Scientist: The target is acyl carrier protein from Actinomycetota, and the starting binder is a nanobody. Residues are numbered straight along each chain as shown.
Target sequence: MRKKGELVSDHTYEDRLAIREALQQFGRLNRPVAQLSDDSDLFAVGFTSHATVNVMLAIEDALDIEFPDELLNRSTFASIDSLAGAVQLSRGQL
Starting binder sequence: QVQLVESGGGLVQAGGSLRLSCAASGSNFSNYVMGWYRQAPGKQRELVAAIASTDITLYADSVKGRFTLSRDNAKNTVYLQMNSLKPEDTAVYYCNVRAYYSYWGQGTQVTVSS

Co-folded model of the target and the binder:
């Protein structure tokens, strides 16, 4: 069936809020997450490979999703924007 | 009304290339996941590639390294560049947008001969 769907329903705010909370709690960044734009390079502000696992798990738990293995790479964790894209793709898996 | 129009399918020899396009109209989809699924006769529809609103991409294992998905938000269009095509890539390819509802194109046939 071709759906006559509405384009206003998305999870953009919820996803980015969960990402920012996870980064604040587990990212070990060298500045407050509130000072970052969504396109800020997280690795440039102290995000380490070790912290990415904890941030990923926090996002998965908060949003009840599971990141596909194919997205578990450095570029996915480079910014709030890239993390939001990974969340969008992970929701579409379901 | 939302419409998705696929183009670029056809018959190609193994090892060849095709570029699929999906032009969306009726709304702006820059904030949503867009992508391609395919269905071979007698098989379930499967994901080929999807691109997030922030351009992060996901590929099926069977197409990684051979297919590249991109989007042009100004044209409300996604492109699937398919290289090194194999007979097992033969299928109807469907454009998809994941908004509140899933929207699907009518499909375009890709046939890869040996």
């Amino acid at each position: 069936m071709r759906k006559k769907g509405e384009l206003v329903s998305d999870h953009t705010y919820e996803d980015r809020l969960a990402i920012r909370e996870a980064l604040q709690q587990f990212g070990r960044l060298n500045r407050p997450v509130a000072q970052l734009s969504d396109d800020s390079d997280l690795f440039a502000v102290g995000f380490t490979s070790h912290a990415t696992v904890n941030v990923m798990l926090a996002i998965e738990d908060a949003l009840d999703i599971e990141f596909p293995d194919e997205l578990l790479n450095r570029s996915t964790f480079a910014s709030i924007d890239s993390l939001a894209g990974a969340v969008q793709l992970s929701r579409g898996q379901l | 009304q939302v419409q998705l129009v696929e183009s670029g399918g056809g018959l190609v020899q193994a090892g060849g290339s095709l570029r699929l396009s999906c032009a969306a109209s009726g709304s702006n989809f820059s904030n949503y996941v867009m992508g391609w699924y395919r269905q071979a006769p007698g098989k379930q529809r499967e994901l080929v590639a999807a691109i997030a609103s922030t351009d992060i991409t996901l590929y099926a294992d069977s197409v990684k390294g051979r297919f590249t998905l991109s989007r042009d938000n100004a044209k409300n269009t996604v492109y699937l560049q398919m290289n090194s095509l194999k007979p097992e890539d033969t299928a109807v390819y469907y454009c998809n947008v994941r908004a509140y509802y899933s929207y699907w194109g009518q499909g375009t046939q890709v046939t890869v001969s040996s």
Nothing here has been checked at the bench: the structures and the binding effects alike are computed predictions. The first design combines S to R at position 53 with Y to S at position 101. Does it gain or lose affinity compared with the working design, which for now is the starting binder?

Colleague: S53 is in CDR2 and Y101 in CDR3, but the model can't place the starting binder reliably, so what they touch is unknown. The design is predicted to lose affinity, so the starting binder stays. The new pose is uncertain too, and contacts can't explain the loss.

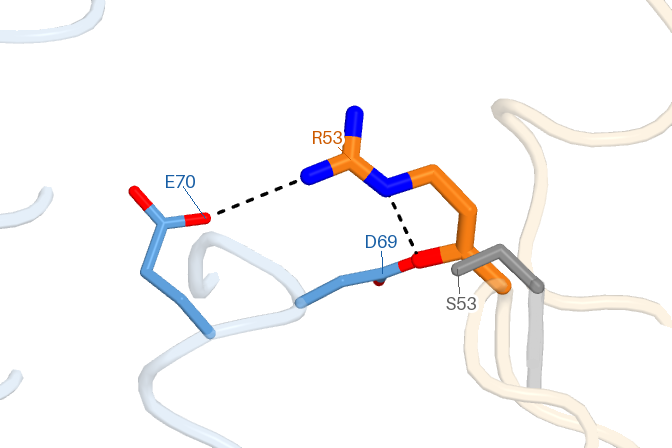
S to R at position 53, old side chain gray and new one orange, near target residues D69 and E70 in blue, with the old binder laid onto the new pose. Each close-up shows one of several predicted models, with close polar atoms joined by dashes; the text counts only contacts that most of the models share.

Scientist: What does S to D at position 27, together with L to V at position 58, do to affinity?

Colleague: These sit in CDR1 and CDR2, again with no dependable contacts beforehand. The pair is predicted to reduce affinity, and the working design is unchanged. V58 is a smaller greasy side chain than L58 and D27 adds a negative charge, but without a trustworthy pose neither can be blamed.

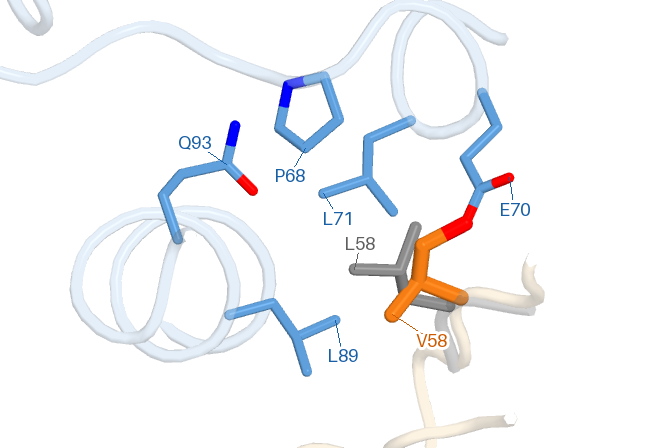
L to V at position 58, with target residues P68, E70, L71, L89 and Q93.

Scientist: Next, F to W at position 29 and A to V at position 52. Does that improve, impair or maintain binding?

Colleague: F29 is in CDR1 and A52 in CDR2; their partners are still unknown. The design likely impairs binding, according to the model, and is set aside. Both replacements are bulkier, which may matter, but the contacts are too uncertain to show it.

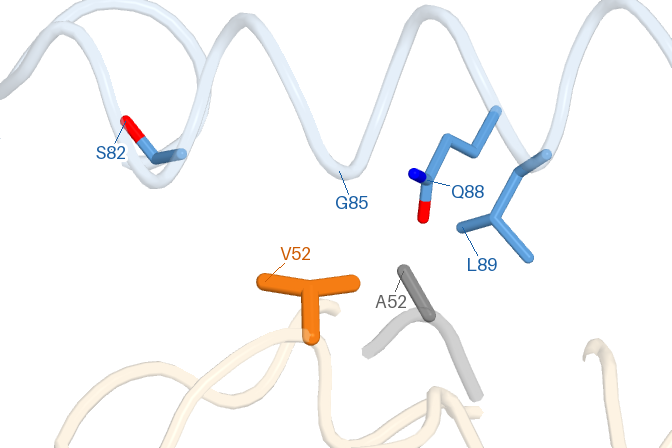
A to V at position 52, with target residues S82, G85, Q88 and L89.

Scientist: Is binding lost with S to V at position 27 and I to Y at position 51?

Colleague: The CDR1 serine and CDR2 isoleucine have no reliable contacts to report. Yes, binding is predicted to decline, so the starting binder remains the working design. The mutations put a greasy side chain at 27 and a large aromatic one at 51; the model doesn't reveal which hurts.

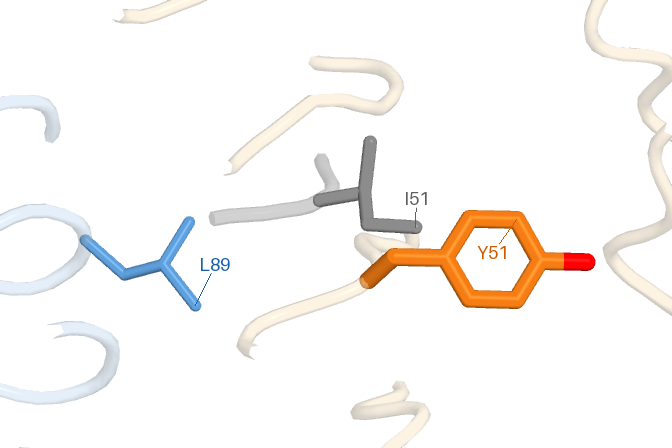
I to Y at position 51, with target residue L89.

Scientist: Now N to W at position 28 in CDR1 and R to L at position 98 in CDR3. Gain or loss?

Colleague: The old contacts remain unresolved. The prediction is a loss of affinity, and the design isn't kept. L98 gives up the positive charge of R98, a possible drawback against a target rich in acidic residues, though W28 could equally be responsible.

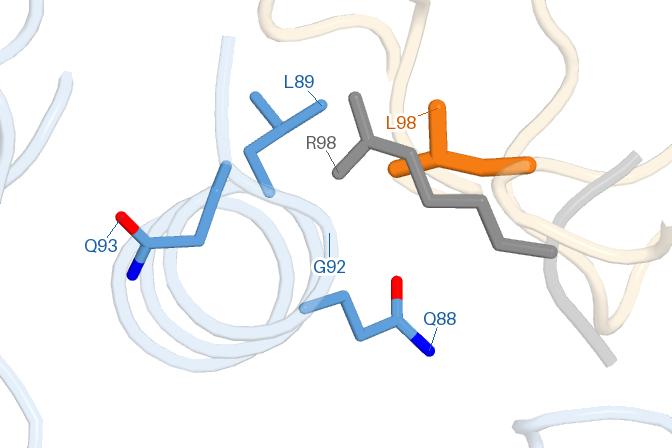
R to L at position 98, with target residues Q88, L89, G92 and Q93.

Scientist: What about R to K at position 98 with S to D at position 102, both in CDR3? What happens to affinity?

Colleague: We still can't say what R98 and S102 touch. The pair is predicted to raise affinity, so both mutations carry forward. K98 now packs against the target's G92, while D102 has no lasting contact. K98 keeps the positive charge, which may help, but the two effects can't be separated.

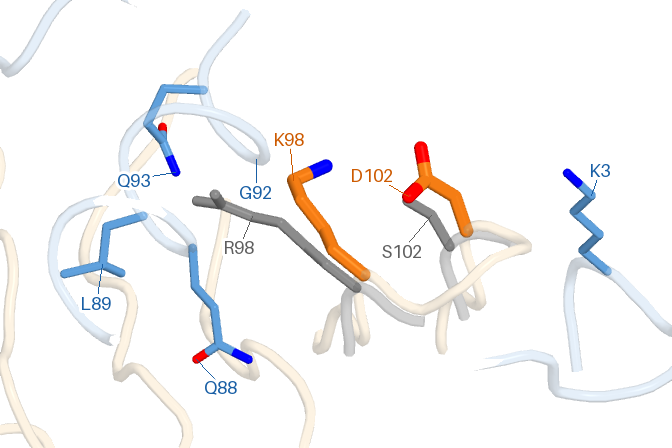
R to K at position 98 and S to D at position 102, with target residues K3, Q88, L89, G92 and Q93.

Scientist: On that new working design, T to A at position 57 and A to S at position 99. Improved, impaired or maintained?

Colleague: T57, in CDR2, lies lightly against the target's L71 and L89; A99, in CDR3, grazes L7. Binding is likely maintained, by the model's estimate, and the working design stays. A57 keeps the same light contacts, S99 brushes V8 and S9 instead, and the binder's I56 gains packing on L71, T76 and G85. Such small changes at weak contacts plausibly cost little.

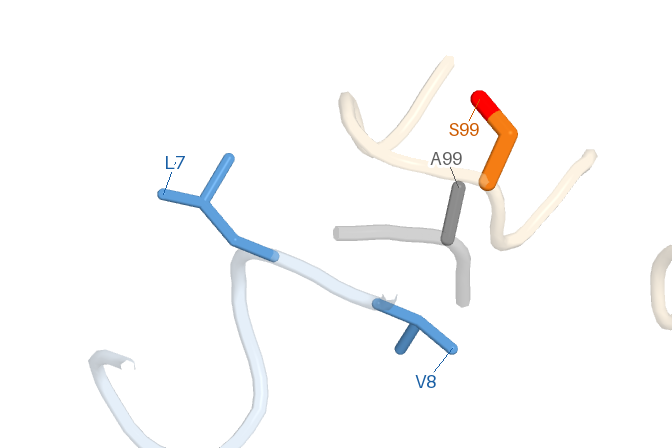
A to S at position 99, with target residues L7 and V8.

Scientist: Is binding lost if those same two positions both become I?

Colleague: The starting contacts are the same slight ones, T57 with L71 and L89, and A99 with L7. Yes, a large decline is predicted, and the design is dropped. The model no longer settles on a pose. Added bulk at one or both positions may be the problem, since the smaller A57 and S99 are tolerated.

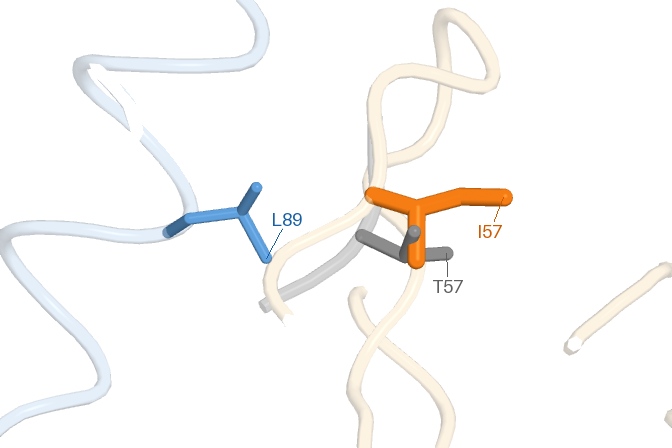
T to I at position 57, with target residue L89.

Scientist: Consider S to N at position 27 and Y to E at position 100. Does affinity go up or down?

Colleague: S27 makes no stable contact, while Y100, in CDR3, packs against the target's D10. The design is predicted to gain affinity, and both mutations are kept. Oddly, neither N27 nor E100 shows a steady contact, and the packing on D10 is gone, so the contacts don't explain the gain.

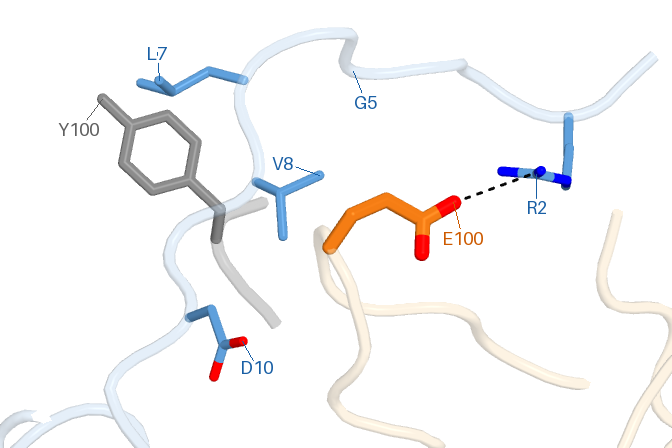
Y to E at position 100, with target residues R2, G5, L7, V8 and D10.

Scientist: What does A to S at position 52, plus I to F at position 56, do to affinity?

Colleague: Both are in CDR2. A52 packs on G85 and L89, and I56 on S82 and L89. The expected effect is a reduction, so the working design holds. S52 keeps its contacts and F56 spreads over L71, S75, T76, S82, G85, A86 and L89, but the binder's T54 loses its packing on D81. More contact isn't automatically better; the larger aromatic ring may disturb its surroundings.

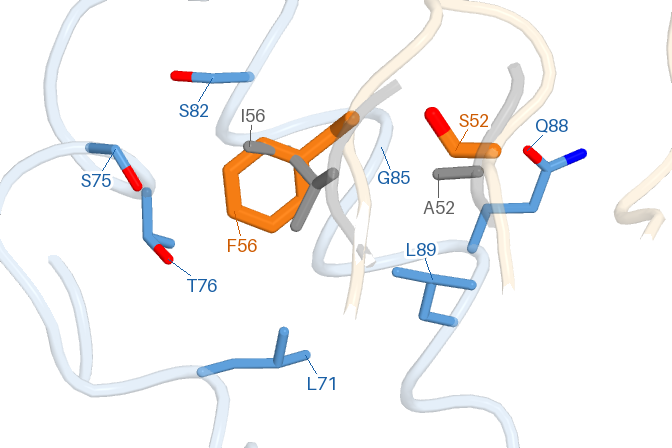
I to F at position 56 and A to S at position 52, with target residues L71, S75, T76, S82, G85, Q88 and L89.

Scientist: Staying in CDR2, T to P at position 54 and L to R at position 58. Does binding improve, suffer or hold?

Colleague: T54 packs on D81 and its side chain hydrogen-bonds to that residue's backbone. L58 packs on P68 and E70. Binding likely improves, with a large predicted gain, and both mutations carry forward. The binder shifts: P54 packs on D81 and S82, and R58 reaches P68, E70, L89 and L94, its side chain hydrogen-bonding to L89's backbone. Hydrogen bonds from N31 and S53 to Q88 disappear. R58's positive charge suits acidic E70, a plausible contributor, though P54 came with it.

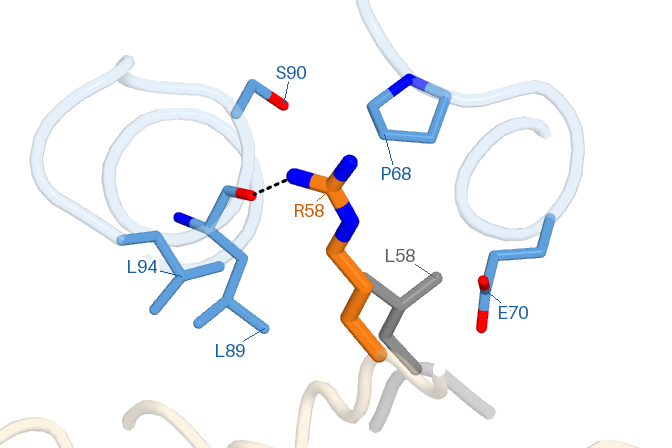
L to R at position 58, with target residues P68, E70, L89, S90 and L94.

Scientist: Is binding lost with T to I at position 57 and E back to Y at position 100?

Colleague: T57 lightly touches E70, L71 and L89, and E100 shares a backbone hydrogen bond with the target's V8. Yes, binding is predicted to fall sharply, so the working design stays. No reliable pose remains. I57 has now appeared in two large losses, which makes its greasy bulk suspect, but Y100 may contribute.

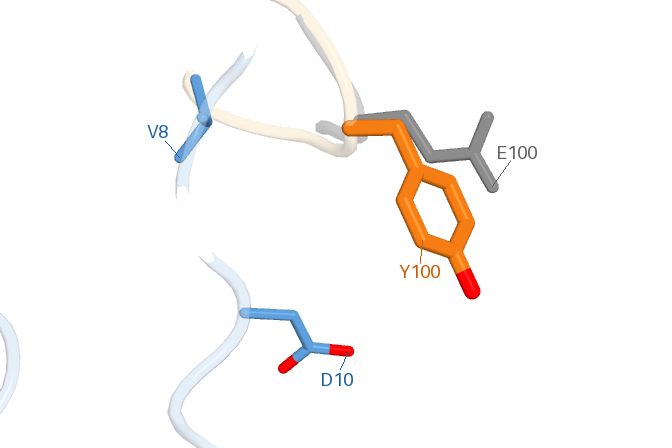
E to Y at position 100, laid onto the earlier design's pose, with target residues V8 and D10.

Scientist: Suppose P54 returns to T and R58 becomes K. Gain or loss?

Colleague: P54 packs on D81 and S82. R58 packs on P68, E70, L89 and L94 and bonds to L89's backbone. A large loss of affinity is predicted, and the design is rejected. The model can't place it confidently. K58 keeps the positive charge, so charge alone may not be enough at 58, though T54 clouds the point.

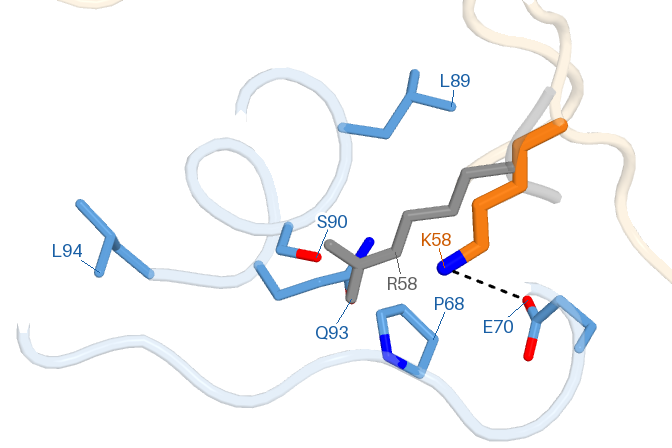
R to K at position 58, with target residues P68, E70, L89, S90, Q93 and L94.

Scientist: And A to H at position 52 with R to L at position 58: what does that do to affinity?

Colleague: A52 still packs on G85 and L89, and R58 has the contacts just described. The model expects affinity to drop heavily, so nothing is carried forward. The pose shifts. H52 touches S82 and G85, while L58 keeps P68, E70 and L89 but can't form the hydrogen bond. D55 gains hydrogen bonds to N73 and S75, yet L47 leaves L94 and P54 leaves D81 and S82. Losing R58's polar, charged group is a likely part of the cost.

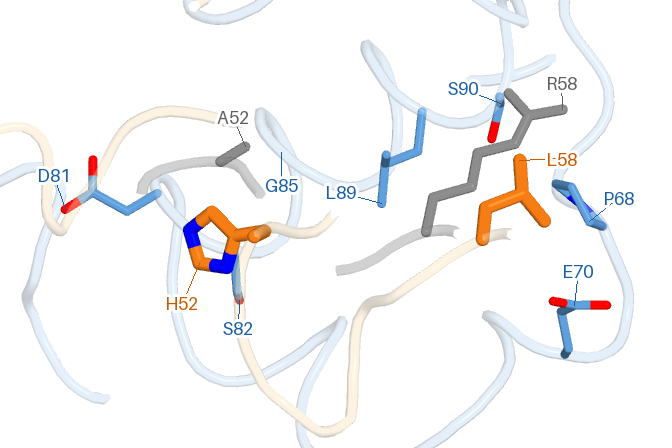
R to L at position 58 and A to H at position 52, with target residues P68, E70, D81, S82, G85, L89 and S90.

Scientist: Estimate Y to F at position 59 with Y to D at position 103. Better, worse or the same?

Colleague: Y59, in CDR2, hydrogen-bonds to E70 through its backbone, and Y103, in CDR3, packs on K4. Binding is likely maintained, the model suggests, and the working design is unchanged. F59 keeps the backbone bond, which doesn't need the tyrosine's hydroxyl. D103 merely grazes G5, and nearby contacts with K3, K4 and G5 vanish, so this edge of the interface may matter less.

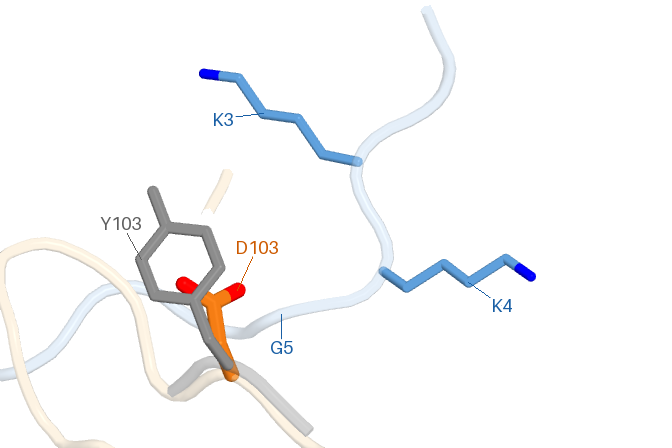
Y to D at position 103, with target residues K3, K4 and G5.

Scientist: Is binding lost with V to L at position 33 and E to W at position 100?

Colleague: V33, in CDR1, packs on Q88 and L89; E100 has its backbone bond with V8. Yes, a steep decline is predicted, and the design is discarded. There is no dependable pose to inspect. Both new side chains are larger, so crowding is possible at either position.

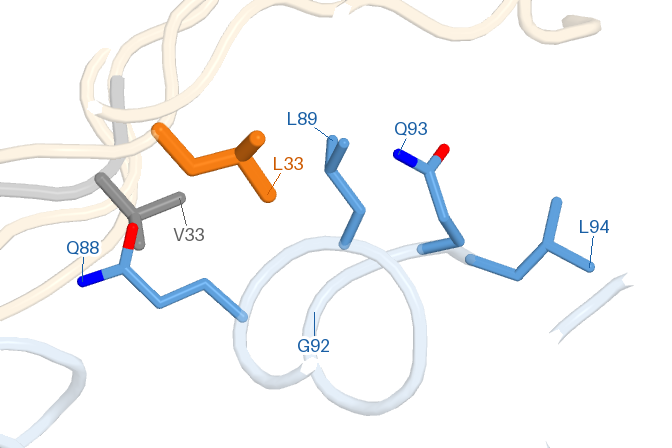
V to L at position 33, with target residues Q88, L89, G92, Q93 and L94.

Scientist: Try I to L at position 56 and R to K at position 58. Which way does affinity move?

Colleague: I56 packs on S82, G85, A86 and L89, beside R58's contacts with P68, E70, L89 and L94. The design is predicted to lose a great deal of affinity, leaving the working design in place. Its pose is unreliable. K58 is now in two large losses, which strengthens the case for R58, but L56 may also fit less well.

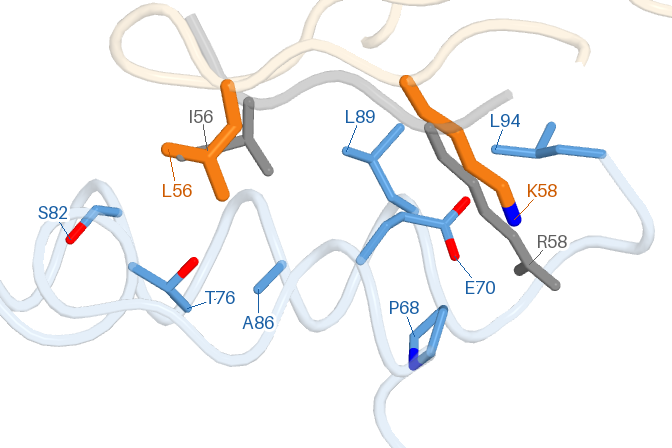
I to L at position 56 and R to K at position 58, with target residues P68, E70, T76, S82, A86, L89 and L94.

Scientist: What does S to Y at position 53, with Y to H at position 59, do to affinity?

Colleague: S53 only skims D81 and G85, while Y59 offers its backbone bond to E70. Together they are predicted to raise affinity, and both are kept. Y53 packs on D81, and H59 adds a side-chain hydrogen bond to E70. R58 stops packing on E70 but keeps its bond to L89. The larger aromatic at 53 and the polar ring at 59 may both help; the model doesn't separate them.

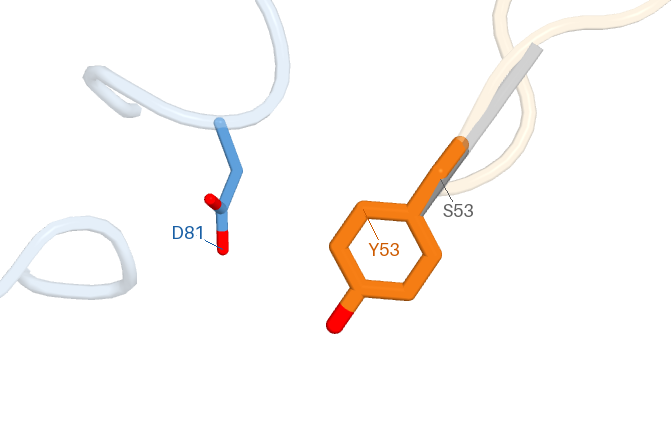
S to Y at position 53, with target residue D81.

Scientist: So which design is the overall best?

Colleague: That last one, with a large predicted gain over the starting binder and a confident modelled pose.
Final binder sequence: QVQLVESGGGLVQAGGSLRLSCAASGNNFSNYVMGWYRQAPGKQRELVAAIAYPDITRHADSVKGRFTLSRDNAKNTVYLQMNSLKPEDTAVYYCNVKAEYDYWGQGTQVTVSS

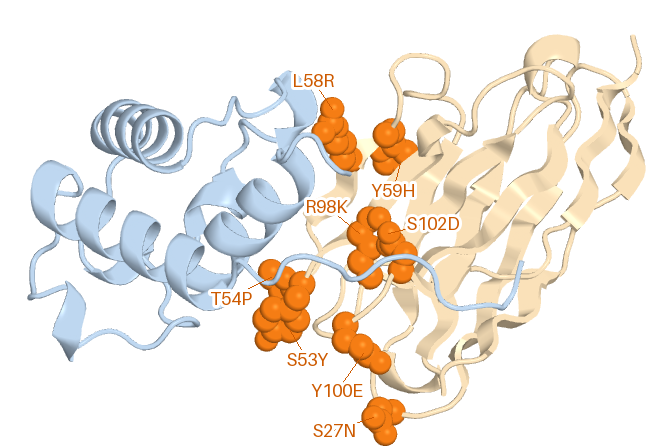
The whole final complex, target pale blue and binder pale orange, with side chains that differ from the start as orange spheres.

Scientist: What does this target want from a binder?

Colleague: The predictions favor a CDR2 that covers the helical surface from E70 to L89. Position 58 wants arginine: valine, leucine and lysine all appear in losing designs, though always with a partner mutation. Position 56 favors isoleucine over phenylalanine or leucine, and 52 favors small alanine, with the same caveat. Y53 and P54 cover D81. At 59, a polar side chain can add to the backbone bond with E70, which K64 also meets through a salt bridge.

V33 packs on Q88 and L89, and leucine there is doubtful. In CDR3, K98 packs on V8 and L94, while E100 and D102 make backbone bonds along the target's first loop. Y101 packs there too, but Y103 looks replaceable.

Avoid isoleucine at 57, and be wary of large aromatics at 100. Above all, don't equate more contacts with better predicted binding: F56 touches more of the target and still does worse.